# A nanobody against a mycobacterial pleckstrin homology domain

This site posed a problem of mixed chemistry. Nonpolar side chains, which are readily buried, lay among lysine and arginine, whose charged tips need water or a polar partner. The target was a bacterial pleckstrin homology domain-containing protein from Mycobacteriaceae. All structures and binding effects described here were predicted by computation, and none was measured.

Target sequence: MAELRRDGDQLEVRLTVTEKIAGLRGNIRVPASAVAAVAVADQPLSAVAGVRAPGLHLPGRTKIGTWRHAGRKTFAVARRGVPAIRVDLVGQRYDRLVISQPDAATVAEALG

Starting nanobody: EVQLVESGGGLVQAGGSLRLSCVASGIDIRDAGLAWYRQPPGNERDWVATIFLGLTQDADSVKGRFTVSRDNAKNTLYLQMNSLEPEDTATYYCWDEDNDIWGQGTLVTVSS

Folding the sequences together gives this model.
């Protein structure tokens, strides 16, 4: 499954092949210094607002890809029942990352 | 040094067709995630279409009317626009997802 991880001074969203196809993009890297806030989203699908541009949307189950809302862009790998790391960014092509992963609380704490 | 150069914009009557080009340098278009965006006058940039690893997805507003294609030998991305409407009037941009590089844009004006 997708993994948001720290790699030196970067954060990386590592995607599976299936997730790259579903979201129509490769892995994402951003400077760790661009992080403005980190939280855990227990309702990950609700943390992803707006319209798909592009990506996979299985209503009530899965959002993978890019969502646009009110001029803001979110990259998501959001899955029902899997808490997500929510990362707010400054000065990046995405304003928010929402990545479901089993260790979300631990990773969010380490980034915070 | 990634560069994207759009061309092919112009004035066209409603119902008409136009093909936009985006010539890439510094990347191999076969491996790139590329997108078309458009910025209507006085509005924000809106997603139009994406291509990634030969897979495409289009925004609902252009579905069935616009087609993304590429010519790997010319390292060029195309946007074939058919059944144009005045609402399609915008500056059209090519975007390299991985490098966050935009072209300068090409203006399309659709008259009624």

Numbering is sequential along each chain and follows no antibody scheme. Initially, the binder's CDR2 covered the target's helical Lys20 and Ile21, the following loop at Leu24 to Gly26, and the strand around Pro54. Its CDR3 met the target's Arg25 and Arg93. Each step edited the best design so far, called the template, and was compared with it.

## CDR1 and CDR2 at the helix and strand

Step 1 made G33S+F52L. The binder's Gly33 in CDR1 had no stable contact, while Phe52 in CDR2 lay against the target's Lys20, Leu24, Arg25 and Gly26. With these edits, the binder was predicted to bind better, and it became the template. Ser33 remained unengaged and Leu52 touched only target Leu24, which the binder's Leu55 and Gln57 now also reached. Closer gathering around that leucine may have helped, but neither edit was tested alone.

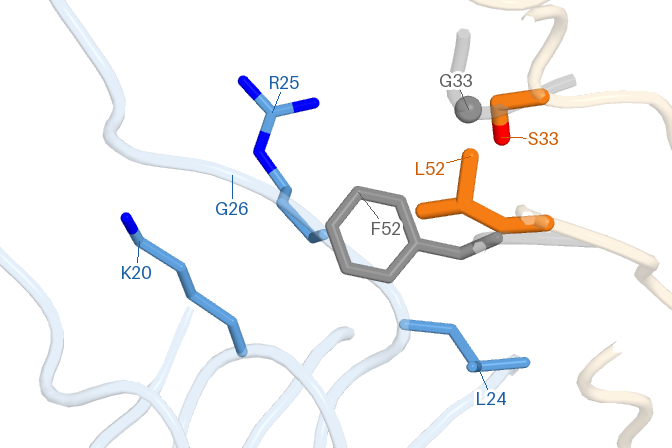
G33S+F52L near target Lys20, Leu24, Arg25 and Gly26, with old side chains gray, new ones orange and target residues blue. Here and below, any dashes link polar atoms that lie close in one sampled model; the text goes by what most predictions agree on, which may be fewer bonds.

Step 2 made L52Y+L55Y+T56S in CDR2, where both leucines packed on the target's Leu24 and Thr56 only grazed it. Predicted binding improved, and all three edits were carried forward. Tyr52 spanned target Lys20, Leu24 and Arg25, Tyr55 rested on Ile21, and Ser56 stayed marginal. The binder's Ser33 now hydrogen-bonded to the Leu24 backbone and packed on Arg25. Tyrosine plausibly suited this surface because its ring can cover the hydrocarbon stems of basic residues while its hydroxyl tolerates water.

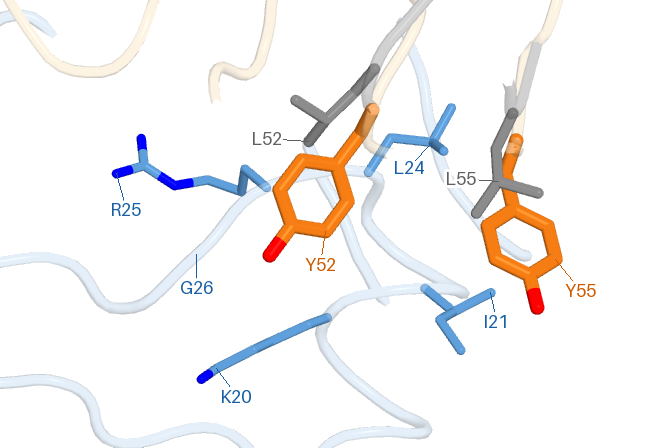
L52Y+L55Y near target Lys20, Ile21, Leu24 and Arg25.

Step 3 concerned T50F+S56V+Q57H. The binder's Thr50 and Gln57 both packed on target Leu24 and Pro54, Gln57 also bonded to the Gly55 backbone, and Ser56 brushed Leu24. The edits severely hurt predicted binding, and no reliable complex emerged. Crowding by phenylalanine or loss of the glutamine's hydrogen bond could each have been responsible.

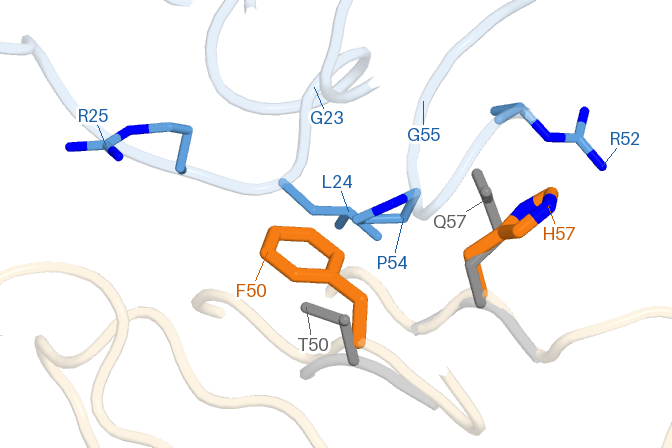
T50F+Q57H laid onto the template's pose, near target Leu24, Pro54 and Gly55.

## CDR3 and CDR2 around the target's Arg25

Step 4 made E97N in CDR3. Glu97 had packed against and formed a salt bridge with target Arg25, with hydrogen bonds to Tyr94 and, through backbone, to Arg93. The binder bearing E97N was predicted to hold the target about as well as the template, which was retained. Asn97 hydrogen-bonded to Arg25 and kept the backbone link to Arg93, although the binder's Asp98 lost its own bridge to Arg25. Neutral hydrogen bonds apparently could stand in for charge pairing here.

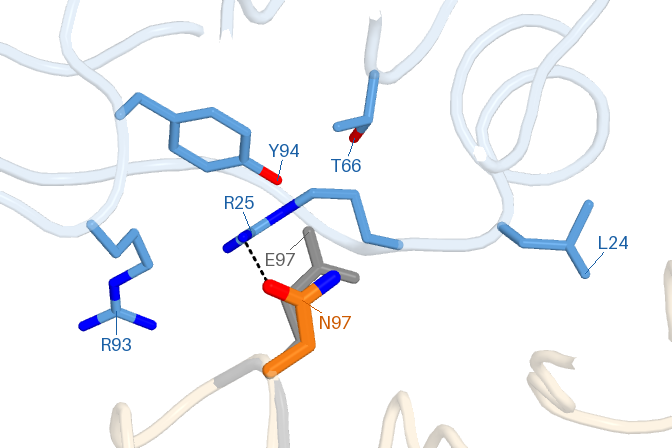
E97N near target Arg25, Arg93 and Tyr94.

Step 5 made Y52N+Y55W+N99Q. The binder's Tyr52 covered target Lys20, Leu24 and Arg25, Tyr55 touched Ile21, and Asn99 in CDR3 scarcely reached Arg93. The combination was notable for greatly impairing predicted binding, and it gave no dependable pose. Asparagine was probably too short and polar to replace the ring at 52, though the other edits may have contributed.

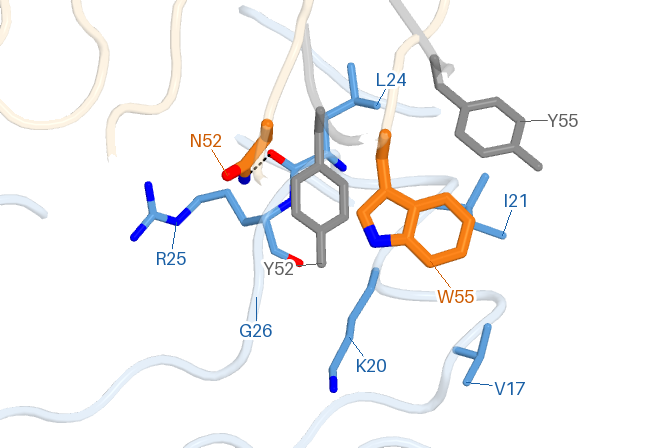
Y52N+Y55W near target Lys20, Ile21, Leu24 and Arg25.

Step 6 made T50D+Y55F, replacing the threonine on target Leu24 and Pro54 and the tyrosine on Ile21. With these edits, the binder was expected to bind far worse, and its placement was uncertain. Since Y55F removed only a hydroxyl, the likelier cause was the cost of burying a carboxylate against nonpolar residues.

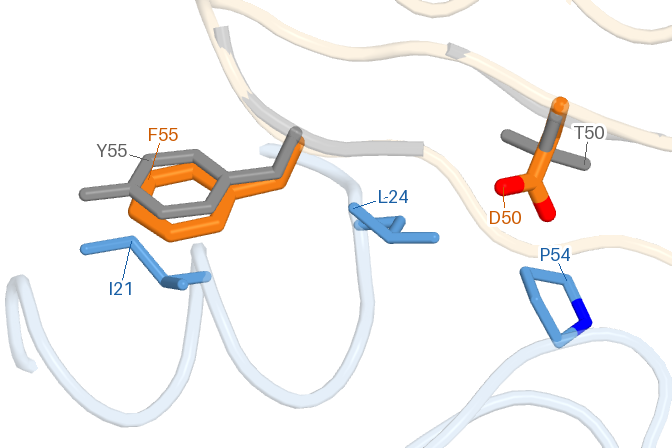
T50D+Y55F laid onto the template's pose, near target Ile21, Leu24 and Pro54.

Step 7 made D58Y at a CDR2 position with no lasting target contact. Predicted binding was essentially unchanged, and the edit was not kept. Tyr58 was no more engaged than the aspartate, suggesting that the ring had nothing within reach.

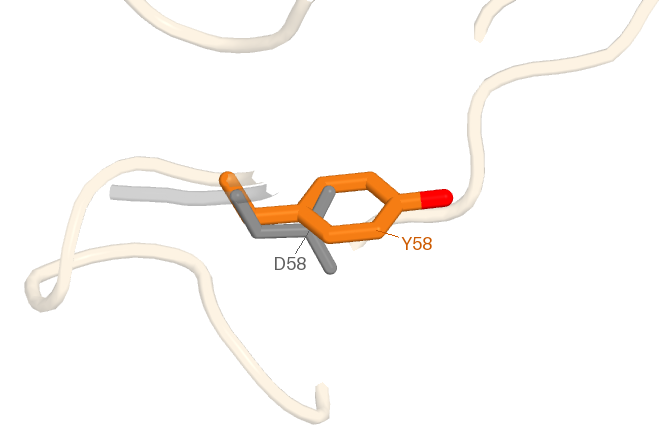
D58Y, with no target residue close enough to be drawn.

Step 8 turned to Y52R, removing the binder's ring from target Lys20, Leu24 and Arg25. The edit badly hurt modelled binding and left no trustworthy pose. A positive charge beside lysine and arginine would be repelled, and a flexible chain would probably cover them less well.

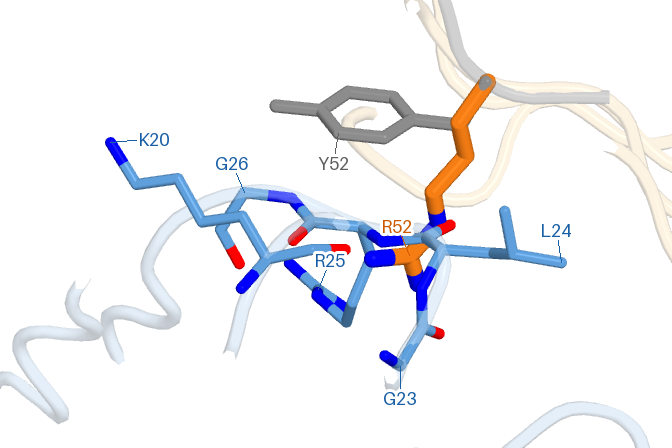
Y52R laid onto the template's pose, near target Lys20, Leu24 and Arg25.

Step 9 made Y52W at the same contact with target Lys20, Leu24 and Arg25. This binder was predicted to hold the target far less well than the template. The pose shifted, Trp52 found no stable partner, and the binder's Asp98 lost its backbone hydrogen bond to target Arg93. The indole was probably too large for a space that had accepted leucine, phenylalanine and tyrosine.

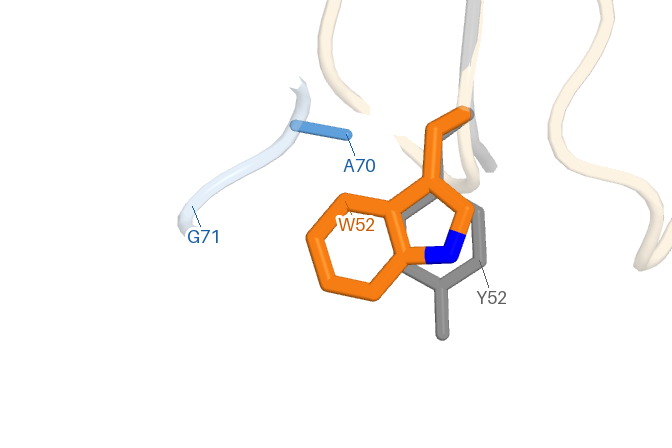
Y52W with the template laid onto the new pose, near target Ala70 and Gly71.

## The CDR2 face and the target's Arg93 loop

Step 10 made Y55I+D100W. The binder's Tyr55 lay on target Ile21, and Asp100 in CDR3 lay on Arg93. The pair was notable for barely moving predicted binding, so the template stood. Ile55 kept the Ile21 contact, and Trp100 packed on Arg93 and Tyr94. However, the binder's Glu97 and Asp98 lost their backbone bonds to Arg93, and Asp98 lost its bridge to Arg25. Added packing may have offset these polar losses.

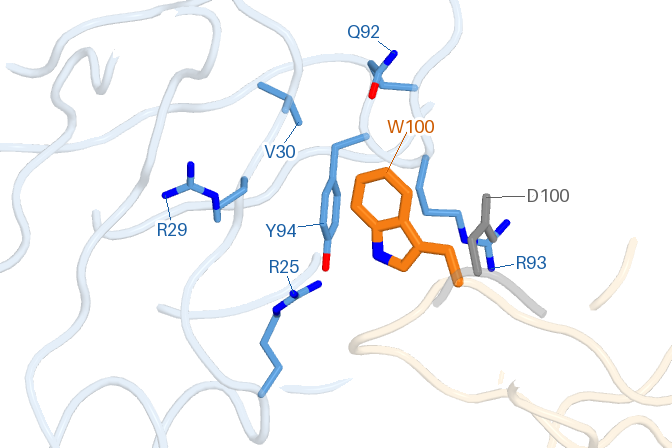
D100W near target Arg25, Arg93 and Tyr94.

Step 11 made Y52E, again replacing the ring over target Lys20, Leu24 and Arg25. With this edit, the binder was predicted to bind far worse and could not be placed reliably. Although glutamate complemented the nearby charges, this position seemed to need a nonpolar surface more than a counterion.

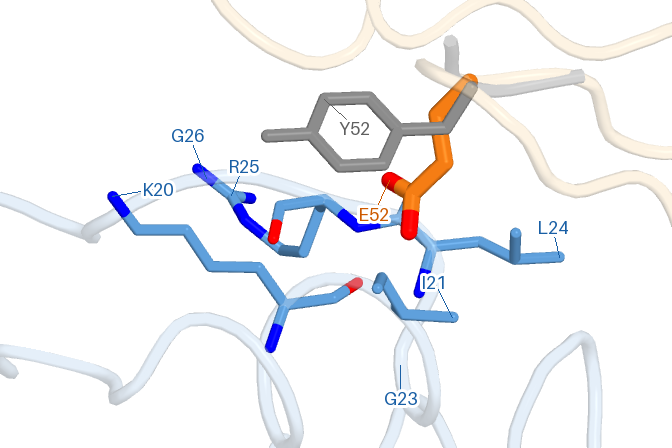
Y52E laid onto the template's pose, near target Lys20, Leu24 and Arg25.

Step 12 made Y52R+E97Q+D100E. Besides the binder's Tyr52 on target Lys20, Leu24 and Arg25, this altered Glu97, which linked Arg25, Arg93 and Tyr94, and Asp100, which rested on Arg93. Predicted binding was severely impaired, with no credible pose. Y52R had done the same alone, so little could be learned about the CDR3 edits.

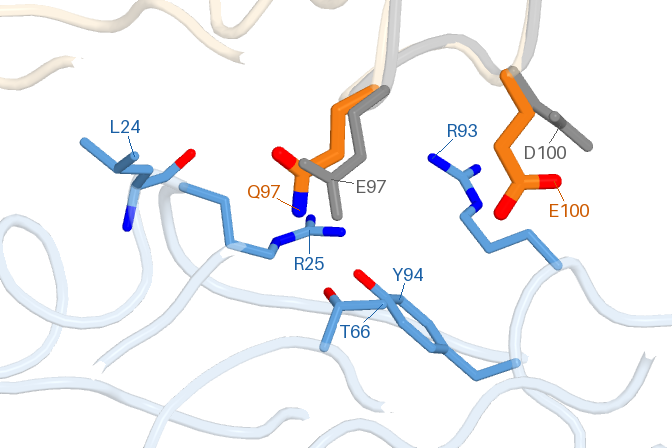
E97Q+D100E laid onto the template's pose, near target Arg25, Arg93 and Tyr94.

Step 13 concerned Q57L+W95E. The binder's Gln57 packed on target Leu24 and Pro54 and bonded to the Gly55 backbone, while Trp95 in CDR3 only skimmed Lys73. The edits greatly hurt predicted binding. Leu57 kept the packing but could not form the hydrogen bond, and both Glu95 and Glu97 gained salt bridges to target Arg93. These evidently did not compensate, perhaps for the lost bond or for the missing bulk of tryptophan.

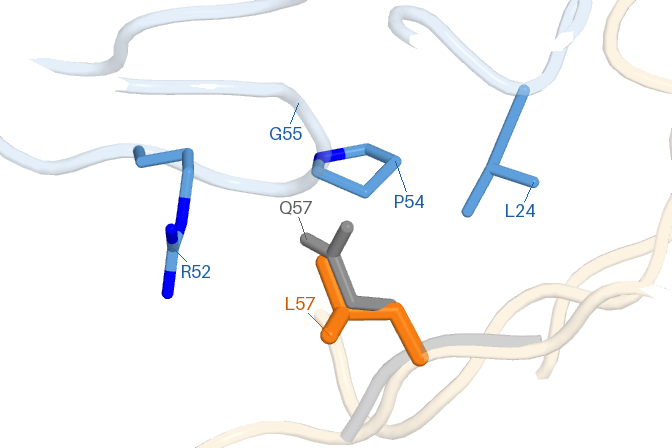
Q57L near target Leu24, Pro54 and Gly55.

## The three CDRs at the Leu24 and Arg93 loops

Step 14 made S33T. The binder's Ser33 had hydrogen-bonded to the backbone of target Leu24 and packed on Arg25. The binder bearing S33T was predicted to hold the target less well than the template. Thr33 only grazed those residues, and the binder's Asp98 lost its links to Arg25 and Arg93, despite new contacts elsewhere with target Ala22 and Arg52. The added methyl group probably kept the hydroxyl from approaching the backbone.

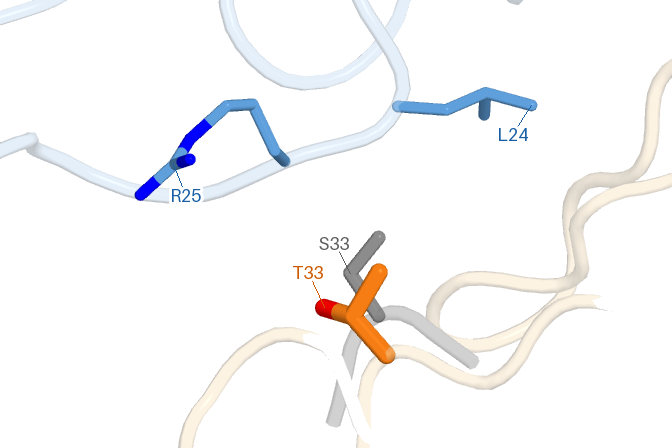
S33T near target Leu24 and Arg25.

Step 15 made D100S, shortening the CDR3 residue that lay on target Arg93. The edit was notable for improving predicted binding, and the variant became the template. Ser100 made no stable contact, but Arg93 gained a hydrogen bond from the binder's framework Tyr37 and a salt bridge with Glu97. Its backbone bonds with Glu97 and Asp98 were lost. A small neutral residue may have freed the arginine to reach better partners, whereas tryptophan had stayed against it.

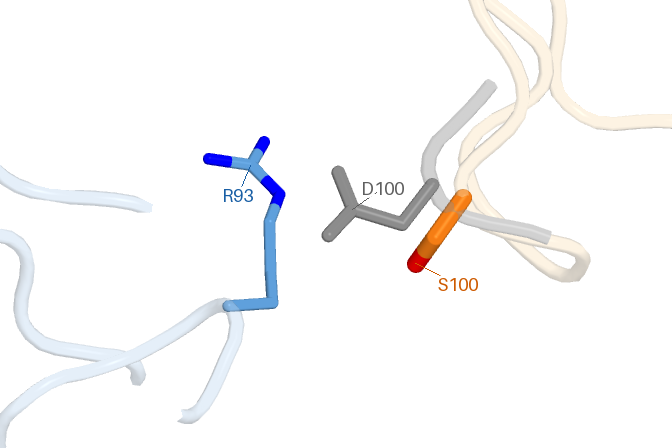
D100S near target Arg93.

Step 16 made Y52E+Y55E, replacing the binder's rings on target Lys20, Leu24 and Arg25 and on Ile21. With these edits, the binder was expected to bind far worse, and no reliable pose was found. Y52E alone had sufficed for such a loss, although a carboxylate would also be a poor match for isoleucine.

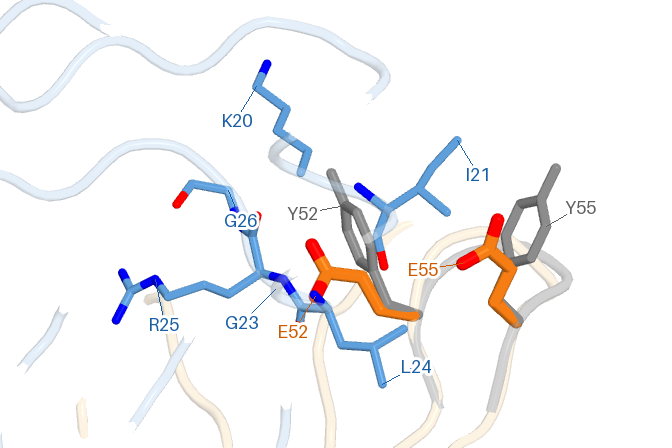
Y52E+Y55E laid onto the template's pose, near target Lys20, Ile21, Leu24 and Arg25.

Step 17 made T50F+Y52F. The binder's Thr50 packed on target Leu24 and Pro54, and Tyr52 on Lys20, Leu24 and Arg25. Predicted binding was greatly impaired, and the complex was poorly defined. Phe52 had been accommodated in the starting design, so crowding at 50 was the likelier explanation, though it was not isolated.

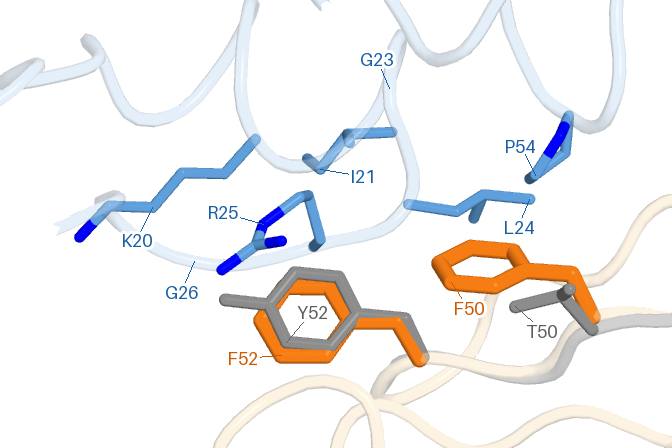
T50F+Y52F laid onto the template's pose, near target Lys20, Leu24, Arg25 and Pro54.

## The whole interface

The best design came from step 15 and differed from the start by G33S+F52Y+L55Y+T56S+D100S. It was predicted to bind far better than the starting nanobody, with a confidently modelled interface.

Final nanobody: EVQLVESGGGLVQAGGSLRLSCVASGIDIRDASLAWYRQPPGNERDWVATIYLGYSQDADSVKGRFTVSRDNAKNTLYLQMNSLEPEDTATYYCWDEDNSIWGQGTLVTVSS

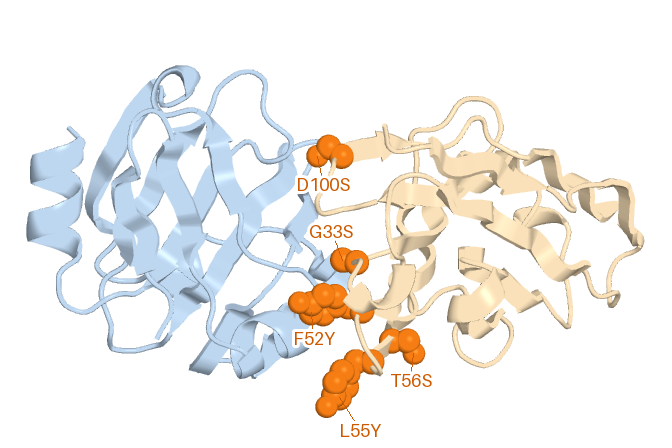
The final complex, with the target pale blue, the binder pale orange and side chains that differ from the start as orange spheres.

The predictions favored a closely fitted cover for the target's helix and Leu24 loop: tyrosine at binder position 52, a tyrosine or similarly nonpolar group at 55 over Ile21, and serine at 33 to reach the backbone. At the target's strand, the favored designs kept Trp47 and a compact Thr50 against Pro54, with Gln57 supplying hydrogen bonds. Target Arg25 and Arg93 were best met by the binder's Glu97, Asp98, Tyr37 and Trp95, with a small neutral residue at 100; asparagine was also tolerated at 97.

The predictions disfavored either charge or tryptophan at binder position 52, and threonine at 33. Bulk or charge at 50 and loss of Gln57 were also disfavored, though only in combination with other edits. Despite the site's basic character, the modelled interface favored acids in CDR3 beside the arginines and uncharged packing residues in CDR2.